The starting design is a 70-residue helical minibinder that lays its first two helices against a bacterial DUF4242 domain-containing protein.

Starting design: SDEIQRILIKIAIIIYKFYGPDIYDKMMELKEKNKDFLKEIIKEAKKSKDDEKIAEALMKLYKKFKKKEK

Target: MPLFLAEYRIDATDRAQLEPLFAVIDRATREGGGEVIEFQVGQDLAVLYAVLEHADGQALRHELERAGAAPHDFAPVRLVGQSLDEVKAQRGAANYLVEWDLPASLTMEAYLQRKAEKSPLYAQVPEVRFLRTYVREDMAKCVCLYAAPDEEAVRRARQVVSAPVDRLTRVCS

Predicted structure:
Amino acid sequence: MPLFLAEYRIDATDRAQLEPLFAVIDRATREGGGEVIEFQVGQDLAVLYAVLEHADGQALRHELERAGAAPHDFAPVRLVGQSLDEVKAQRGAANYLVEWDLPASLTMEAYLQRKAEKSPLYAQVPEVRFLRTYVREDMAKCVCLYAAPDEEAVRRARQVVSAPVDRLTRVCS
Amino acid sequence: SDEIQRILIKIAIIIYKFYGPDIYDKMMELKEKNKDFLKEIIKEAKKSKDDEKIAEALMKLYKKFKKKEK
């Protein structure tokens, strides 16, 4: 079943204030036969990333809008690194999210090949655990999730695999 | 716009928190059907940082516009 990344611009003072939004997104997604795979909330409580499983992206986006949870950005994505079952088992492990705005010439095939070639180099930064990537199917950007002790460790890991950092966000599920 | 999206998400959170899912659904339905109601709830959400005051104003608007549907 296809995956979608929905991004929300939010204004909250603590995470508990987001519980209504989580409930609305979850209900709208499940009513269409889908499932929320994970939520990731930025440390400053200004952004929410939601990964949603659903058969029909246009129907899902419409239902989210009708339900009062219109995403700021919404796109189909491909999961790389972990299987979907592994993601479901490890939702709480991630604490950093890195976005890379991909160059227009980069194809999905070239991206995946590059990732396979570079991934063994993560062993040079053993304190950082690469978990998974969501790549937009339109190749506009990828979103990488890590478990790491701090931001500097994540930046070292990105240097080692030669992956740009356009945005780095500390997150919690 | 980004600001309007943030305000609409804030409105959704406040309505659900203070009034629960049943009233939430009715307000979201009215918002989709009535552009004037949508404009008014955005205005009220901009007036205050106090969520309880916003919730009270949104309920007053809802009752006003629901009465007009009859």

On binder helix 1, D2 forms a salt bridge with target R9, while R6 lies against that same arginine despite their like charges. Binder I9, I13 and Y16 cover a largely nonpolar surface made of target Y8, P20, L21, V24 and A69. On helix 2, Y24 and M28 meet target A67, and D25 pairs with target R27. This design is the first baseline. All structures and outcomes here are computed predictions, with no experimental measurement behind them.

Under Q5M and K31R, predicted affinity falls sharply. In the baseline, binder Q5 only grazes target A70, P71 and H72, and binder K31 just reaches target E65. The mutant has no reliable placement on the target, which such light contacts do not explain.

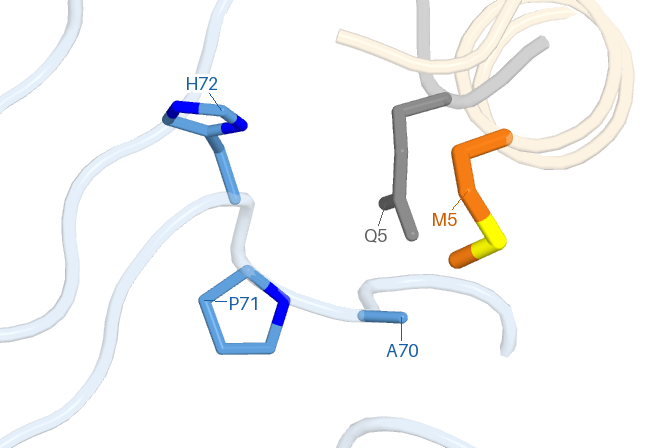
Q5M near target A70, P71 and H72, with the old side chain gray, the new one orange and target residues blue. The close-ups each come from a single predicted structure, whose polar contacts are dashed; only those that persist from model to model count as bonds in the text.

Per the prediction, R6Q with M28H appears to compromise binding severely. Binder R6 rests on target R9 and I10, and M28 on target A67 and G68; the mutant finds no dependable pose. Removing a like charge should be harmless, so polar histidine on a nonpolar patch is a plausible cause, though the mutations are not separated.

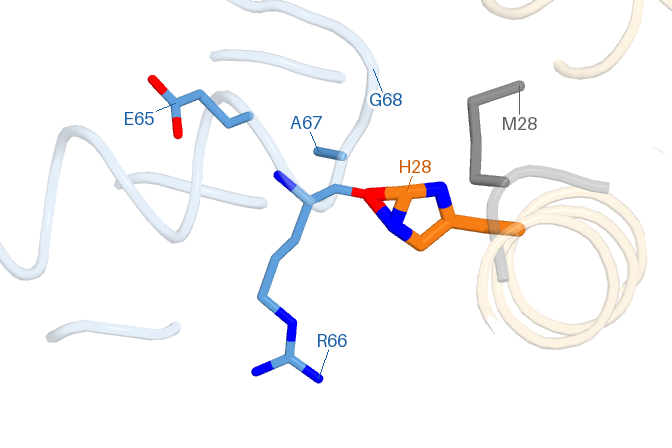
M28H beside target E65, R66, A67 and G68.

In this model, D2E and Q5R appear to leave the binder far better at binding the target. Binder position 2 trades its salt bridge with target R9 for a hydrogen bond to H72. The long arginine at position 5 lies along target A70, P71 and H72 and hydrogen-bonds to the P71 backbone, plausibly anchoring the start of helix 1. Further along, binder I9 leaves target A69 and gains a backbone hydrogen bond with G68, binder A12 meets G68 too, and binder Y16 reaches target R27. Both mutations enter the baseline.

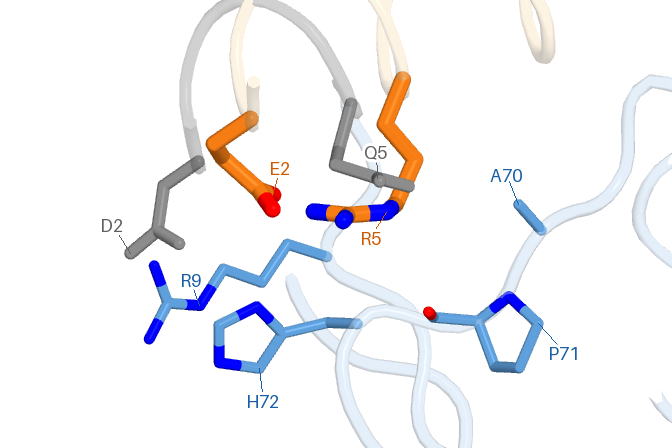
Q5R and D2E with target R9, A70, P71 and H72.

Once Y16I and K31W are introduced, the design becomes a much weaker predicted binder. Baseline Y16 spans target P20, A23, V24 and R27, while K31 on helix 2 now hydrogen-bonds to the backbone of target R66. The mutant cannot be placed with confidence, and either the lost ring or the bulky tryptophan could be responsible.

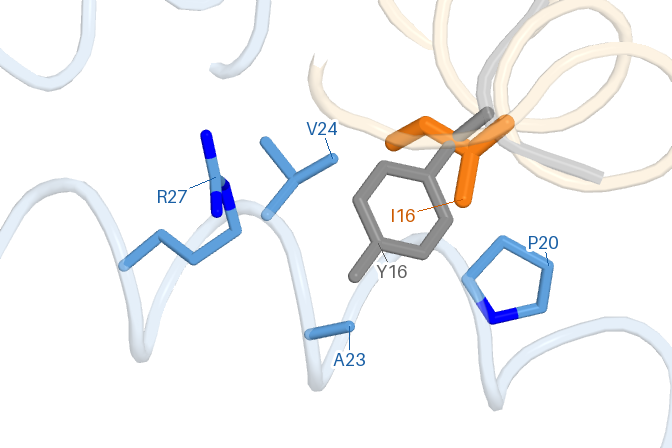
Y16I laid onto the baseline pose, by target P20, A23, V24 and R27.

There is reason to expect that F37Y makes binding neither much stronger nor much weaker. This position is on binder helix 3, and neither ring keeps contact with the target, so the added hydroxyl has no partner there. The baseline keeps F37.

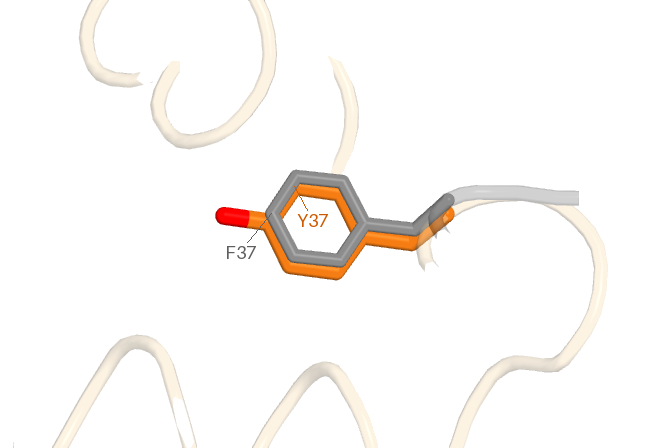
F37Y, with no target residue close enough to draw.

Mutant Y24H, modelled against the target, shows a gain in affinity. On helix 2, histidine preserves tyrosine's packing against target V24 and A67 and its hydrogen bond to the A67 backbone. Binder P21 also comes to rest on target R27, so the smaller ring may let the helix settle closer. Y24H joins the baseline.

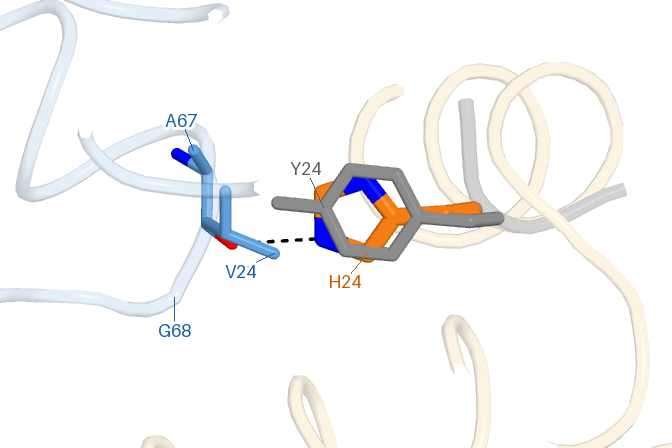
Y24H against target V24, A67 and G68.

Under I13E and Y16M, computed affinity drops steeply. Binder I13 covers target P20 and L21, next to the patch beneath binder Y16, and the mutant has no well-defined pose. Burying a carboxylate there is probably costly, and flexible methionine may be a poor substitute for a flat ring.

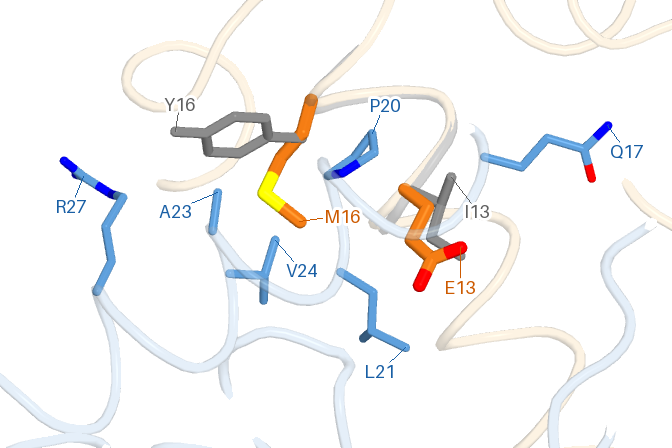
Y16M and I13E laid onto the baseline pose, with target Q17, P20, L21, A23, V24 and R27.

Per the model, Y16I alone appears to compromise binding badly. No reliable pose remains, so this mutation does harm even without K31W. Short, branched isoleucine presumably cannot span the target helix from P20 to R27 as tyrosine does.

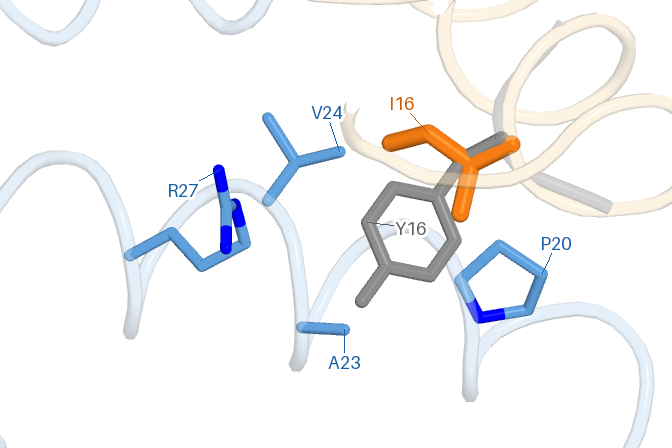
Y16I overlaid on the baseline pose, facing target P20, A23, V24 and R27.

In this model, I9M and Y16L appear to leave the binder far worse at binding. Binder M9 keeps target L21 but loses Y8 and the backbone bond with G68, and binder L16 reaches only target P20 and V24. Helix 2 changes too: its P21 and H24 lose target R27 and V24 respectively, and its D25 pairs with target R66 while nearing the like charge of target E31. Both new side chains are hydrophobic, which suggests that shape matters as well.

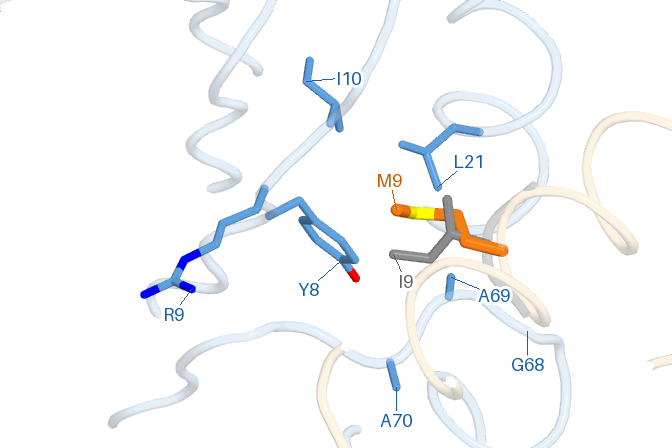
I9M among target Y8, R9, I10, L21, G68, A69 and A70.

Once R5Q and E32N are introduced, the design is predicted to bind more weakly. Binder Q5 hydrogen-bonds to target H72 but gives up arginine's packing and its bond to P71. On helix 2, N32 still touches target R66 and bonds to its backbone, while binder K31 stops doing so. Binder I9 also loses its bond with target G68, and new packing on target R9 and A69 apparently does not compensate.

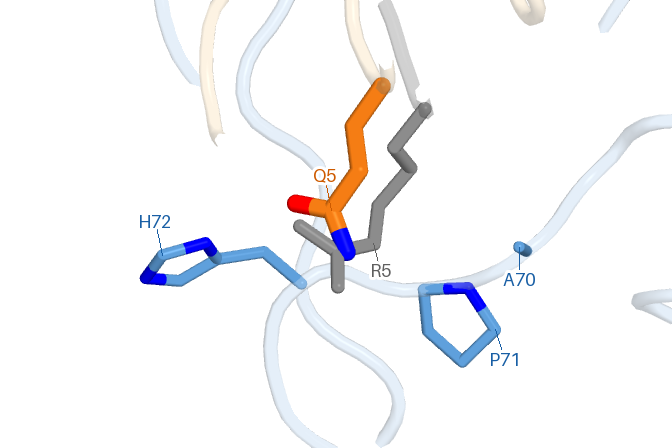
R5Q beside target A70, P71 and H72.

There is reason to expect that H24Y with K31Y makes binding much weaker. Baseline H24 and K31 bond to the backbones of target A67 and R66, and the mutant has no trustworthy placement. Earlier baselines dock with tyrosine at binder position 24, so the reversion alone seems insufficient, and replacing the lysine probably contributes.

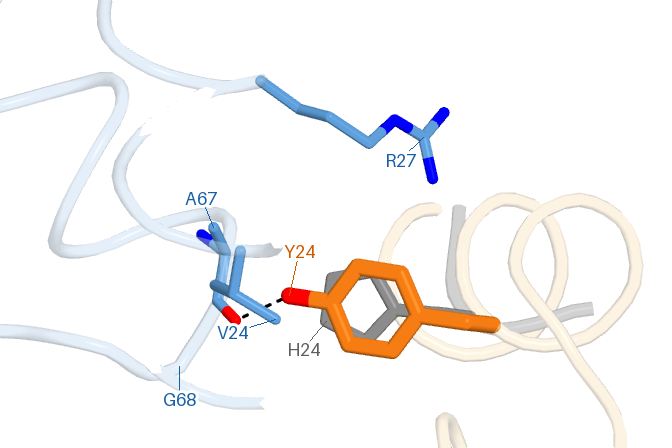
H24Y near target V24, R27, A67 and G68.

The mutant with R5H and R6D shows a large loss in predicted affinity. Binder D6 replaces packing on target R9 with a salt bridge and bonds to target H72, while binder E2 also pairs with R9. Binder H5 holds target A70 and H72 but loses P71, and the bond from binder I9 to target G68 disappears. Better charge matching around R9 is evidently not enough here.

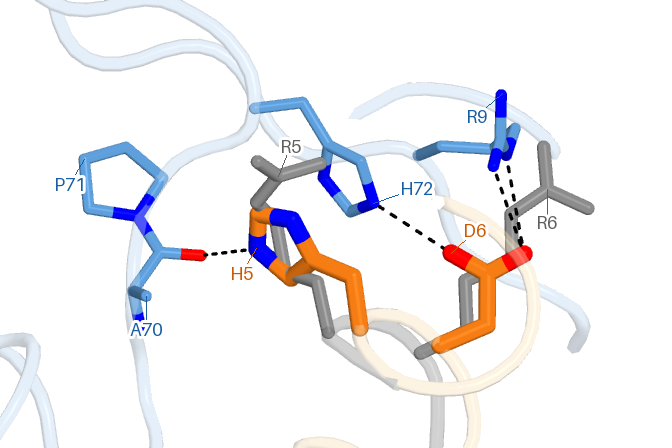
R5H and R6D with target R9, A70, P71 and H72.

Under E32R, modelled affinity moves downward. The new arginine still lies against target R66 and adds a bond to its backbone, but brings two positive charges together. Binder R5, I9 and K31 all lose their hydrogen bonds to the target backbone, suggesting that a local mismatch shifts the whole binder.

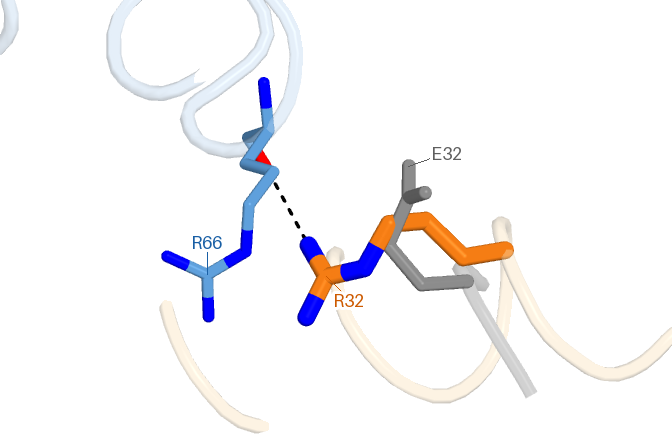
E32R next to target R66.

Per the calculation, R5A appears to compromise binding. Alanine makes no lasting contact where arginine covers target A70 to H72. Binder I9 loses its bond with target G68, and binder Y16 loses target R27, although binder E2 gains a salt bridge with target R9. This single mutation supports the idea that arginine helps seat all of helix 1.

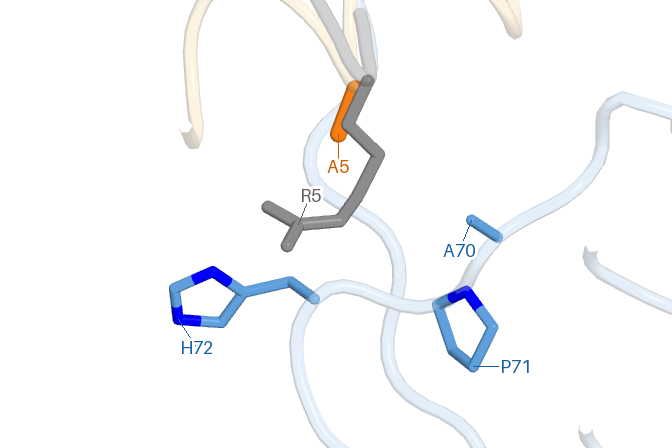
R5A by target A70, P71 and H72.

In this model, R5L and Y16L appear to leave the binder much worse at binding the target. No convincing pose emerges. Leucine cannot supply arginine's hydrogen bond to target P71 or tyrosine's breadth over target P20 to R27, so helix 1 probably loses its hold at both ends.

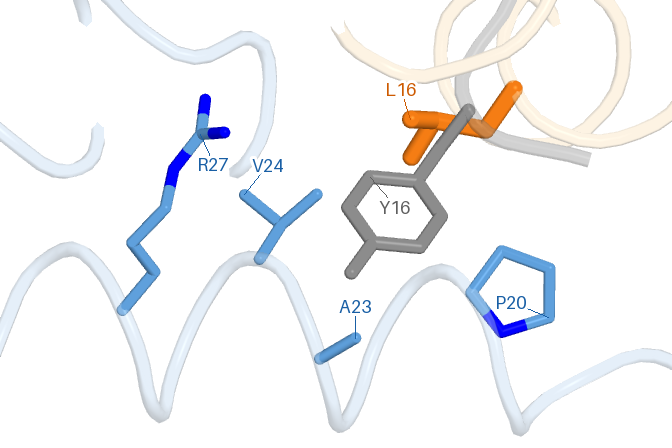
Y16L with target P20, A23, V24 and R27.

Once E32Q is introduced, predicted binding stays about the same. Glutamine rests on target R66 just as glutamate does, which suggests that the negative charge is dispensable. The baseline keeps E32.

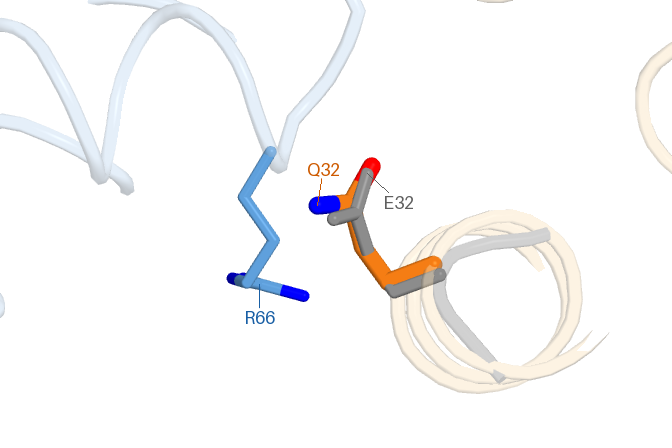
E32Q alongside target R66.

The best design carries D2E, Q5R and Y24H. It has a confidently modelled interface and is predicted to bind far better than the start.

Final design: SEEIRRILIKIAIIIYKFYGPDIHDKMMELKEKNKDFLKEIIKEAKKSKDDEKIAEALMKLYKKFKKKEK

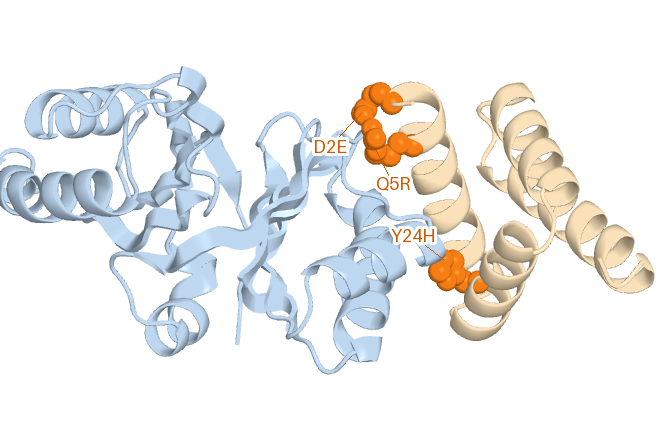
The final complex, with the target pale blue, the binder pale orange and the side chains changed by D2E, Q5R and Y24H as orange spheres.

The predictions favor a binder that covers the target's nonpolar patch around P20, L21 and V24 while hydrogen-bonding to its backbone from R66 to P71. On helix 1, that means arginine at position 5 to reach target P71 and tyrosine at 16 to span the target helix, both supported by single mutations. Isoleucines at binder 9 and 13 look worth keeping, though each is changed only in a pair, and the separate value of binder E2 is unknown.

On helix 2, the predictions prefer histidine to tyrosine at 24 and accept glutamate or glutamine at 32. Support for binder M28 and K31 comes only from paired mutations, and the salt bridge from binder D25 to target R27 is untested. The predictions argue against aliphatic replacements at binder 16, shorter side chains at 5 and a positive charge at 32, and, less certainly, against a charge at 13 or aromatic bulk at 31.